The target is the thiamine biosynthesis protein ThiS from Methanobacterium.

Target sequence: MEMKINIKGQETKDLKINSSSVKDVLQELDINSTEVVVKKDGIIIHEDHILNNEDEITVIKVVFGG

Starting antibody Fv, with heavy and light chains each numbered sequentially: VH: QVQLQESGPGLVKPSETLSLTCTVSGGSVSSDDASWGWIRQPPGKGLEWIGSILSSGSINYNPSLKSRVTISVDTSKNQFSLKMNSMTAADTAVYYCARGKLIERPDTGTLDGGDIDYWGQGTLVTVSS VL: QSALTQPPSVSGAPGQRVAISCTGSSANIGAGNTVHWYQQLPRTAPKLLIYGNNQRSSGVPDRFSGSQSGTSASLVITGLQPEDEADYFCQSGDSSKNTSVFGTGTKVTVL

Modelled complex:
Amino acid sequence: MEMKINIKGQETKDLKINSSSVKDVLQELDINSTEVVVKKDGIIIHEDHILNNEDEITVIKVVFGG
Amino acid sequence: QVQLQESGPGLVKPSETLSLTCTVSGGSVSSDDASWGWIRQPPGKGLEWIGSILSSGSINYNPSLKSRVTISVDTSKNQFSLKMNSMTAADTAVYYCARGKLIERPDTGTLDGGDIDYWGQGTLVTVSS
Amino acid sequence: QSALTQPPSVSGAPGQRVAISCTGSSANIGAGNTVHWYQQLPRTAPKLLIYGNNQRSSGVPDRFSGSQSGTSASLVITGLQPEDEADYFCQSGDSSKNTSVFGTGTKVTVL
């Protein structure tokens, strides 16, 4: 499937993705899922959420503790 | 106002599993502006962060405890929980559940998930043979 | 695993100034992560005192102030009062492990 992926501090990417869950998409992109959250339509979505063709997501870093 | 209440057994035998639940009122465990975590304090000693979970399901654990700890959320009951396997006398402590506020850093957009603005009253867990 | 280092105790007479250091490293405070401070009165849960290095939590008197420089932070109490006798803990994120770390704790005694 093809997706639009926004990562803070990087240009937006249009990518061909073979995975469907948020967690597996992050793994395909070599992004540690414990270090980020993913937003879709302004809402933080669960890592098990199933993504569809032409979805647009934003990947946001999280720092625990301060 | 958000309120947090720990529940679970106060006494655990060595090698058994601790199971604690935190009930949230005045707010939602599904809120995307908060993290939900567990902290412990051995009697007369300092605070130790155990781990925290976000509404995304993303979980981070203290590396020294990670092999024995599971944190989970039950959104239908507005609760989150701690399981800690293989308890020993060194695990005797007051266990607190806590809410950390997620604040977006204005310069990077990174979410800071660390300032704990609500604490439960704490529950003493004793590990005794 | 790693903790932020605080003095075990500090003391002062009523009306005096005490300062509590919180010493970290390039992996936590020195990585640009902010420092929070908690007050723990005897036999109670901690409560948030200072957040974001220097912001007072709601209801906290202005005699409490926080600062951060380099890899360290400081909590200052001026006009020390008997009710300030408590344990104080700093906290920051650790960017090397993406974890939270607390300081070792400081007991403030009012003489």
């Amino acid at each position: 499937m093809e997706m639009k992926i926004n990562i803070k501090g990087q240009e937006t990417k249009d990518l061909k993705i073979n995975s469907s869950s948020v967690k597996d998409v992050l793994q395909e992109l070599d992004i540690n899922s414990t270090e980020v959250v993913v937003k879709k339509d302004g809402i933080i979505i669960h890592e098990d959420h199933i993504l569809n063709n032409e979805d647009e997501i934003t990947v946001i870093k999280v720092v625990f503790g301060g | 106002q958000v309120q947090l209440q720990e529940s679970g057994p106060g006494l655990v035998k060595p090698s058994e599993t601790l199971s604690l639940t935190c009930t949230v009122s005045g707010g939602s465990v599904s809120s995307d502006d908060a993290s939900w975590g567990w902290i412990r304090q051995p009697p007369g000693k300092g605070l130790e962060w155990i781990g925290s979970i976000l509404s995304s399901g993303s979980i981070n654990y203290n590396p020294s405890l990670k092999s024995r700890v599971t944190i989970s959320v039950d959104t239908s009951k507005n609760q989150f929980s701690l399981k800690m396997n293989s308890m020993t006398a060194a695990d005797t402590a007051v266990y607190y559940c806590a809410r950390g506020k997620l604040i977006e850093r204005p310069d990077t957009g990174t979410l800071d998930g660390g300032d704990i603005d609500y604490w439960g009253q704490g529950t003493l867990v004793t590990v005794s043979s | 695993q790693s903790a932020l280092t605080q003095p075990p105790s500090v003391s002062g007479a009523p009306g005096q100034r005490v300062a509590i250091s919180c010493t970290g490293s390039s992996a936590n405070i020195g990585a640009g992560n902010t420092v929070h401070w908690y007050q723990q009165l005897p036999r109670t849960a901690p409560k948030l005192l200072i957040y974001g290095n220097n912001q007072r939590s709601s209801g906290v008197p202005d005699r409490f102030s926080g600062s951060q420089s380099g890899t360290s932070a400081s909590l200052v109490i001026t006009g020390l009062q008997p009710e300030d006798e408590a344990d104080y803990f700093c906290q920051s994120g650790d960017s090397s492990k993406n974890t939270s770390v607390f300081g070792t704790g400081t007991k403030v005694t009012v003489l």

Nothing here rests on measurement; all structures and outcomes are predictions.

The first round tests heavy S56P in CDR-H2, which is predicted to be an affinity-reducing change. In the starting design, heavy Ser56 forms a backbone hydrogen bond with target Glu47. The variant cannot be placed reliably on the target, so its contacts are unknown. Proline lacks an amide hydrogen and restricts the main chain, either of which could disturb that pairing. Serine is retained.

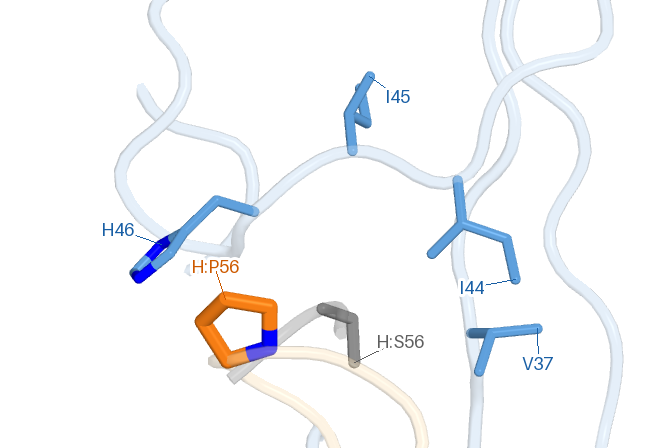
Heavy S56P, with the old side chain in gray, the new one in orange and target Val37, Ile44, Ile45 and His46 in blue. The close-ups each come from a single predicted structure, whose polar contacts are dashed; the text goes by what most predictions agree on, which may be fewer bonds.

Under heavy G114S in CDR-H3, predicted binding to the target is preserved. Heavy Gly114 only grazes Gly65 and Gly66 at the target's C-terminus, whereas serine rests against Gly65. A small side chain appears to fit here without adding much, and the starting design remains the best design so far.

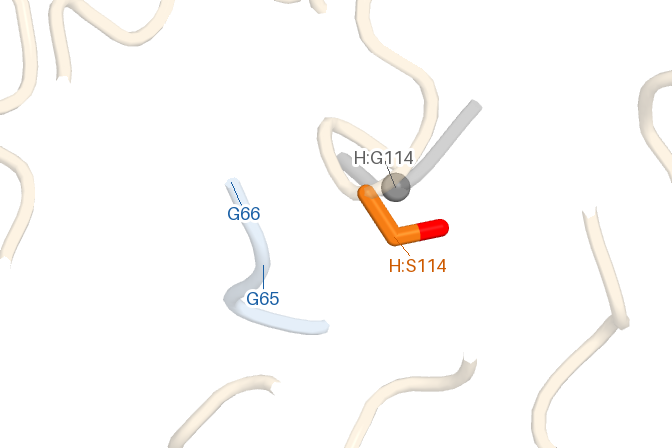
Heavy G114S beside target Gly65 and Gly66.

With heavy S58Y and L111K together, the antibody is expected to bind more loosely. Heavy Ser58 in CDR-H2 lies at the edge of target Ser33, Thr34, Val36 and Glu47. Heavy Leu111 in CDR-H3 packs against target Ile60 and Val62 while its backbone pairs with Lys61 and Val63. No dependable complex emerges for the variant. A charge in that hydrophobic patch or a bulky ring at position 58 could be responsible, and both mutations are dropped.

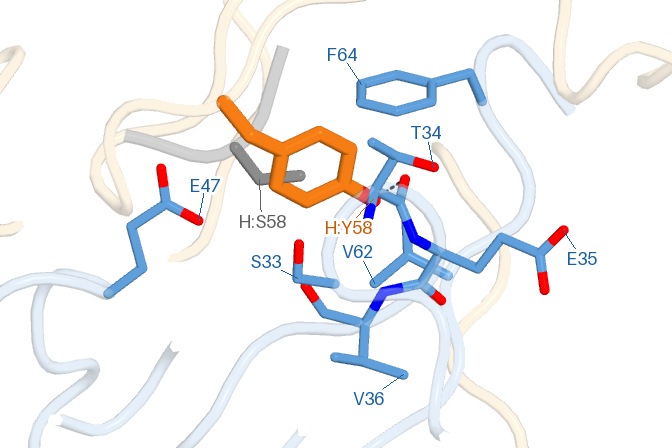
Heavy S58Y with target Ser33, Thr34, Val36, Glu47 and Phe64.

The fourth round combines heavy L54Q in CDR-H2 with heavy G109N in CDR-H3, and is computed to be affinity-neutral. Heavy Leu54 covers target Val62 and Phe64, but glutamine only brushes Phe64. Heavy Asn109 lies against target Lys8 and Gly9, where glycine made little contact. Elsewhere, heavy Glu104 gains a salt bridge to target Lys39 and heavy Arg105 loses its hydrogen bond to target Gly66. Gains and losses may cancel, and the pair is not kept.

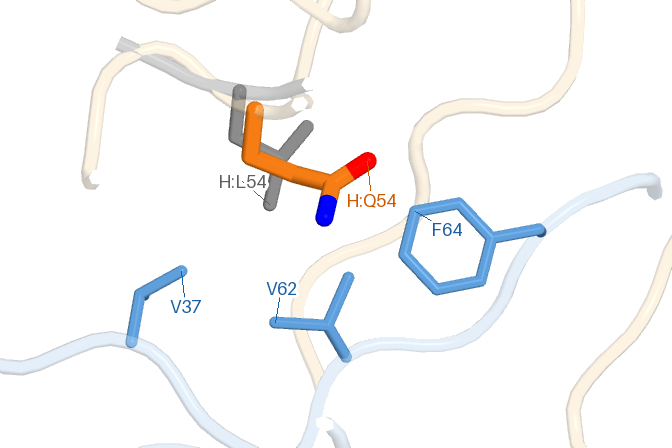
Heavy L54Q near target Val37, Val62 and Phe64.

Modelled binding under heavy L54Y alone is impaired. The leucine that met target Val62 and Phe64 gives way to a larger, more rigid side chain, and the variant has no well-defined binding geometry. Since flexible glutamine is tolerated, at least alongside G109N, the size or shape of the ring is a plausible cause. Leucine stays.

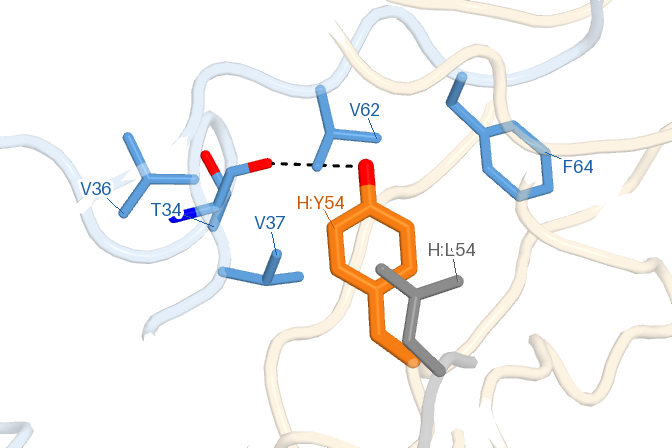
Heavy L54Y among target Thr34, Val36, Val37, Val62 and Phe64.

Once heavy S55K and S58T are introduced into CDR-H2, the antibody is predicted to bind more tightly. Both serines made only marginal contact. Heavy Lys55 now lies along target Ile44 and hydrogen-bonds to its backbone, while heavy Thr58 sits against target Thr34 and bonds to the backbone of Val36. Heavy Asp112 also reaches target Val63, although light Asn98 loses its bond to target Thr34. Each new side chain offers both nonpolar surface and a hydrogen-bond donor, which probably suits a site where hydrophobic groups flank accessible backbone. Neither mutation can be credited alone, and both enter the best design so far.

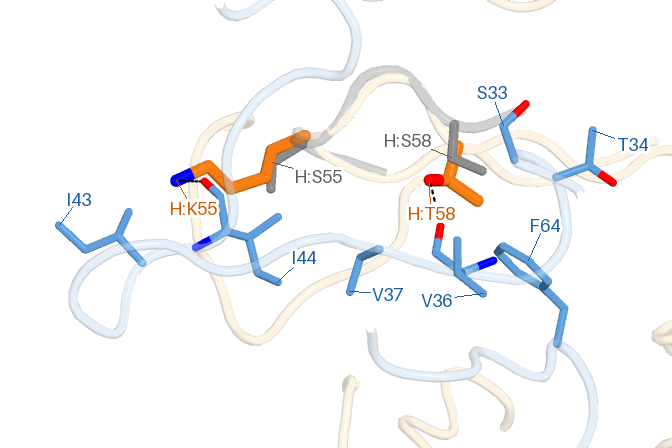
Heavy S58T and S55K with target Thr34, Val36, Val37, Ile43 and Ile44.

In the seventh round, heavy D32Y in CDR-H1 is an affinity-reducing change in the modelled complex. Tyrosine contacts target Ile44 as aspartate did, but heavy Lys55 loses both its packing and its hydrogen bond there. Heavy Asp112 also leaves target Val63, while light Asn98 regains its bond to target Thr34. The ring may compete with the lysine for the same surface, and aspartate is kept.

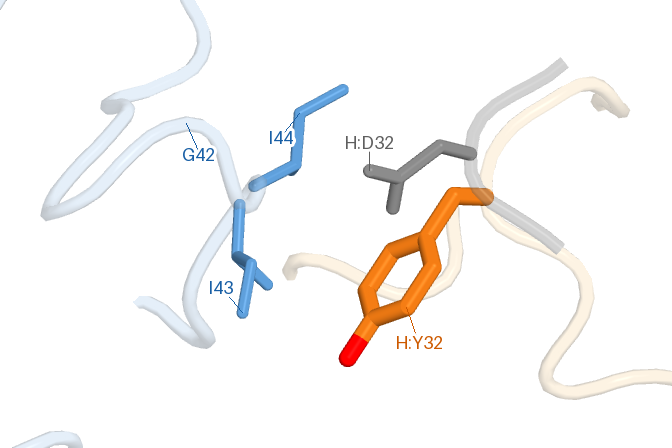
Heavy D32Y next to target Gly42, Ile43 and Ile44.

Under heavy N60G in CDR-H2, predicted binding is improved. Heavy Asn60 bonded to the backbone of target Thr34 and leaned on Phe64, whereas glycine scarcely reaches that ring. Heavy Trp49, a framework residue, now packs against target Phe64, though light Asn33 loses contact with target Gly66. Removing the polar side chain seems to let the aromatic rings meet, which may outweigh the lost hydrogen bond. The mutation is carried forward.

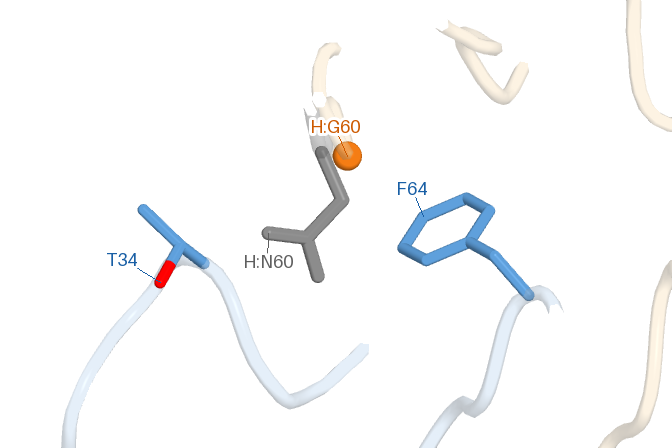
Heavy N60G beside target Thr34 and Phe64.

With heavy G57A and T58P, the antibody is expected to bind far more loosely. Heavy Gly57 lies just within reach of target His46 and Glu47, and heavy Thr58 engages target Thr34 and Val36. The variant's position on the target is too uncertain to interpret. Proline removes the threonine hydroxyl, and both mutations limit the conformations open to CDR-H2, so either could be at fault. Neither is retained.

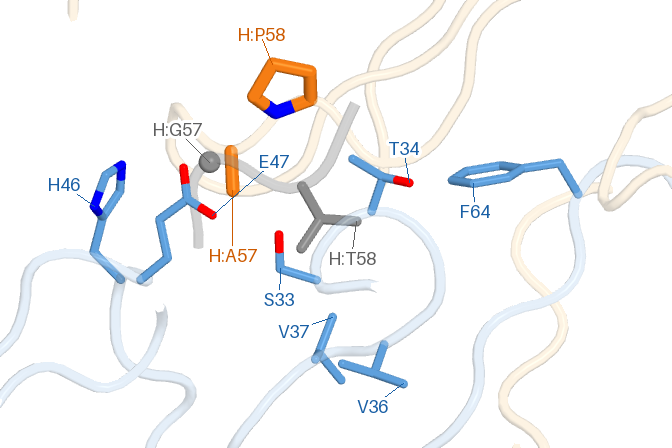
Heavy T58P and G57A with target Thr34, Val36, His46 and Glu47.

The tenth round tests heavy G113E in CDR-H3, which is computed to be an affinity-enhancing change. Heavy Gly113 paired only with the backbone of target Val63. Glutamate keeps that pairing, extends it to target Gly65 and Gly66, lies against Phe64 and bonds through its side chain to the Gly65 backbone. It probably helps hold the target's tail, whose glycines offer only main-chain groups. Nearby, heavy Glu104 gains a salt bridge to target Lys39, heavy Leu111 shifts from target Ile60 to Val37, and light Thr34 gains a bond to target Gly66 as heavy Arg105 loses its own. G113E joins the best design so far.

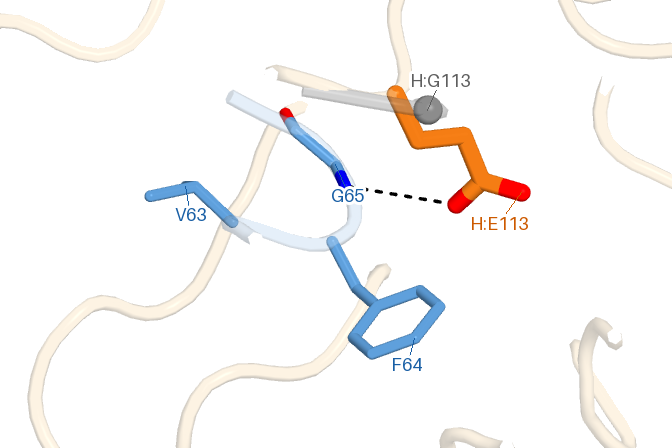
Heavy G113E alongside target Val63, Phe64 and Gly65.

Predicted binding under heavy S56M is severely impaired. Serine sat against target Val37 and paired with the Glu47 backbone; methionine instead contacts target Ile44 and His46, with its backbone bonding to the latter. Heavy Thr58 and Ile59 gain contacts, but heavy Asp32 leaves target Ile44, heavy Lys55 loses its bond there and heavy Leu54 leaves target Val62. The longer side chain apparently displaces the loop, and it is discarded.

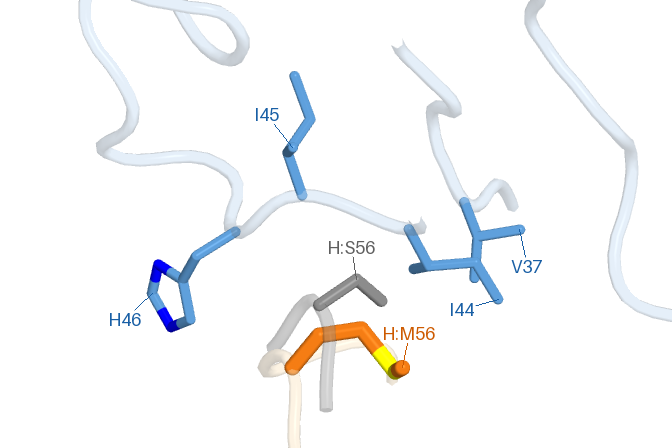
Heavy S56M near target Val37, Ile44, Ile45 and His46.

Once light S100T is made in CDR-L3, the antibody is modelled to bind about as before. Light Ser100 is only just in contact with target Phe64 and Gly65, and threonine adds a hydrogen bond to the Gly65 backbone. Heavy Asp32 also gains a bond to target Ile44. However, the side chains of heavy Glu113 and light Thr34 lose their bonds to the target's tail, suggesting an exchange with no net benefit. Serine remains.

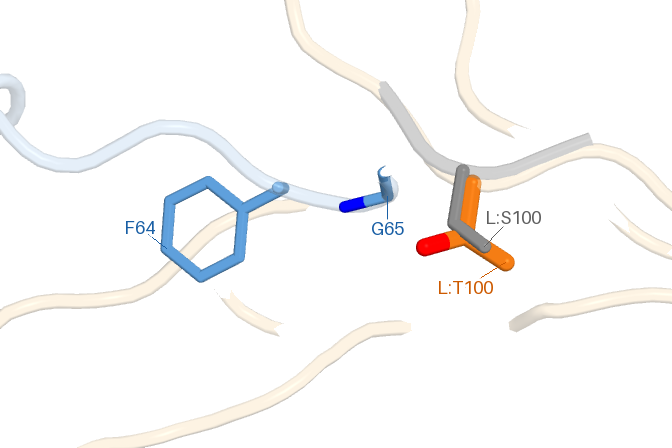
Light S100T beside target Phe64 and Gly65.

Heavy D112Y in CDR-H3 is predicted to be an affinity-neutral change. Aspartate touches target Val63, and tyrosine spans both Val63 and Gly66. Heavy Gly109 gains a backbone bond with target Lys61, while heavy Leu54 comes away from target Phe64. There seems to be room for a ring, but the added contact brings no clear advantage and the mutation is set aside.

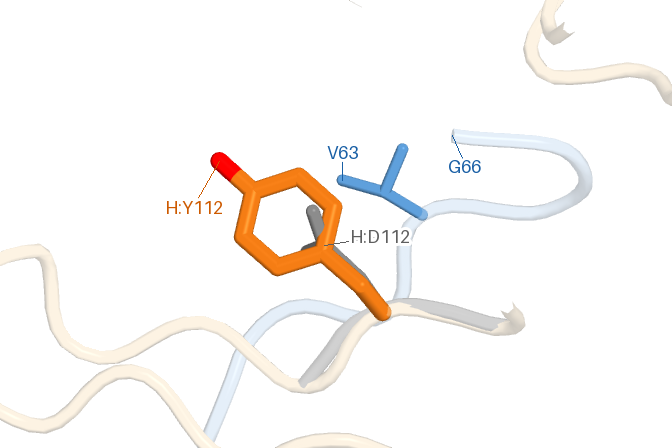
Heavy D112Y with target Val63 and Gly66.

Under heavy G60H and E104K together, computed binding is greatly impaired. Heavy Gly60 leaves space beside target Phe64, and heavy Glu104 in CDR-H3 pairs with target Lys39. The variant yields no trustworthy arrangement of the complex. Histidine may refill the space opened by N60G, and lysine would face a like charge, but the effects cannot be separated. Both mutations are rejected.

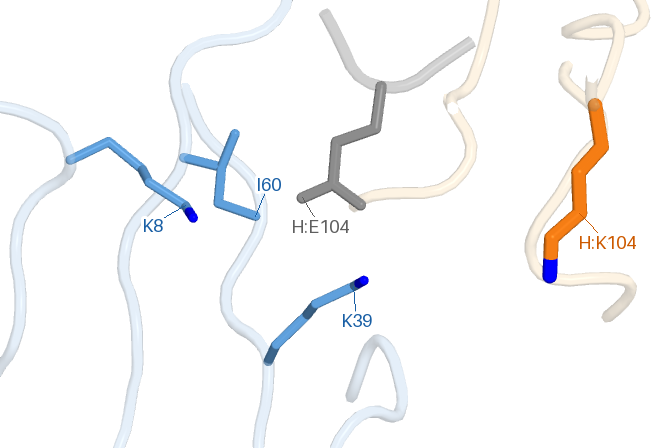
Heavy E104K, laid onto the earlier design's pose, with target Lys8, Lys39 and Ile60.

With light S100D, the antibody is expected to bind much as before. Like threonine, aspartate turns the serine's slight contact into a hydrogen bond to the backbone of target Gly65, and the heavy Glu113 side chain again loses its bond there. Heavy Asp32 gains a bond to target Ile44, and heavy Asp112 reaches target Gly66. Both substitutions suggest that light position 100 competes with heavy Glu113 for the same partner. The best design so far is unchanged.

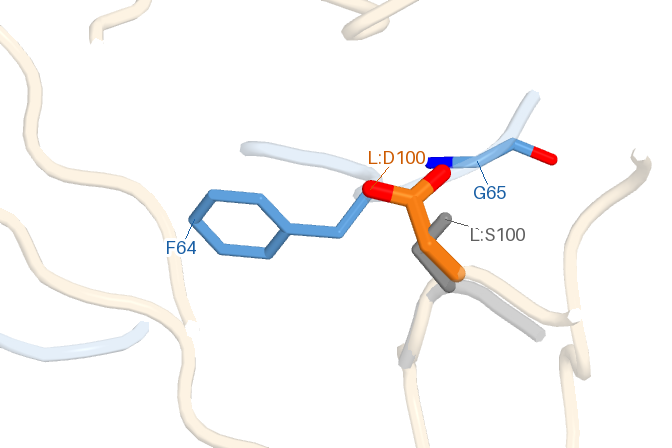
Light S100D next to target Phe64 and Gly65.

In the sixteenth round, heavy S52L in CDR-H2 is modelled as an affinity-reducing change. Leucine contacts target Phe64 just as serine does, but heavy Leu54 loses that ring and heavy Glu113 loses its backbone pairing with target Gly65. Although leucine is chemically suited to phenylalanine, its bulk probably nudges the tail out of position. Serine is kept.

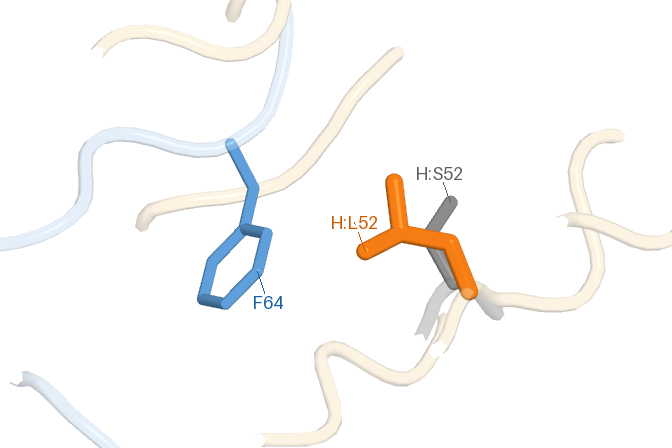
Heavy S52L beside target Phe64.

Under heavy S56T, predicted binding is impaired. Threonine still meets target Val37, but the backbone bond to target Glu47 disappears, and heavy Asp32 and Lys55 both come away from target Ile44. Heavy Thr58 and Ile59 gain the same contacts as with methionine, involving target Thr34, Glu35 and Val62. Even an added methyl group seems enough to shift this loop, and the mutation is not adopted.

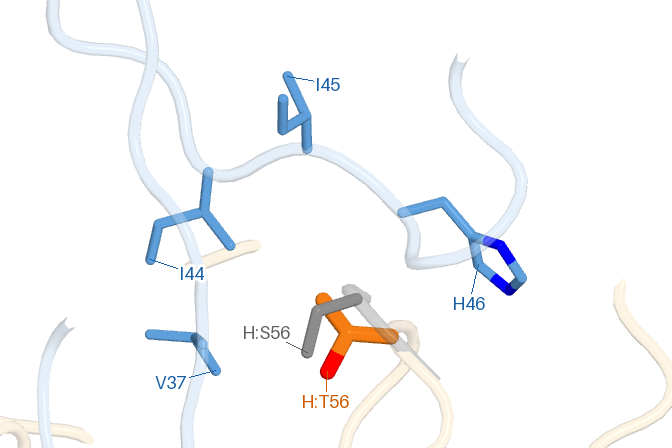
Heavy S56T with target Val37, Ile44, Ile45 and His46.

The best design overall carries heavy S55K, S58T, N60G and G113E. It is predicted to bind far better than the starting design, with moderate confidence in the modelled interface.

Its sequence is: VH: QVQLQESGPGLVKPSETLSLTCTVSGGSVSSDDASWGWIRQPPGKGLEWIGSILKSGTIGYNPSLKSRVTISVDTSKNQFSLKMNSMTAADTAVYYCARGKLIERPDTGTLDEGDIDYWGQGTLVTVSS VL: QSALTQPPSVSGAPGQRVAISCTGSSANIGAGNTVHWYQQLPRTAPKLLIYGNNQRSSGVPDRFSGSQSGTSASLVITGLQPEDEADYFCQSGDSSKNTSVFGTGTKVTVL

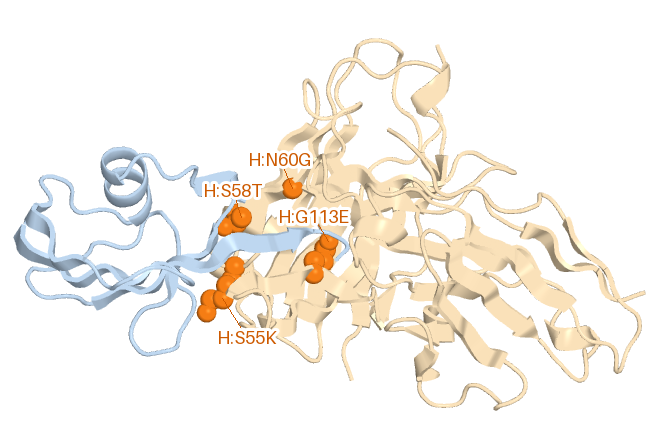
The whole final complex, with the target in pale blue, the antibody in pale orange and the side chains that differ from the start as orange spheres.

The predictions favor a binder that holds the C-terminal strand and tail of ThiS, from Lys61 to Gly66, largely through the backbone. Heavy Leu111 and Glu113 pair with this segment, supported by light Thr34, Gly93 and Asn98, and glutamate at heavy 113 is beneficial on its own. Target Phe64 is best accommodated by heavy Trp49 and Leu54, with small residues at heavy 52 and 60 leaving room for its ring. In CDR-H2, the favored combination is lysine at 55 against target Ile44, serine at 56 paired with target Glu47, and threonine at 58 against target Thr34 and Val36. A hydrophobic residue at heavy 111 and an acid at heavy 104, facing target Lys39, also appear worth keeping, although neither is tested alone.

The predictions disfavor proline or larger side chains at heavy 56, leucine at heavy 52 and tyrosine at heavy 32 or 54. Paired mutations warn less directly against stiffening heavy 57 and 58, placing a ring at heavy 58 or 60, or putting lysine at heavy 104 or 111. Extra contacts at heavy 112, heavy 114 and light 100 leave predicted affinity about the same, so a new contact is best judged together with any that it displaces.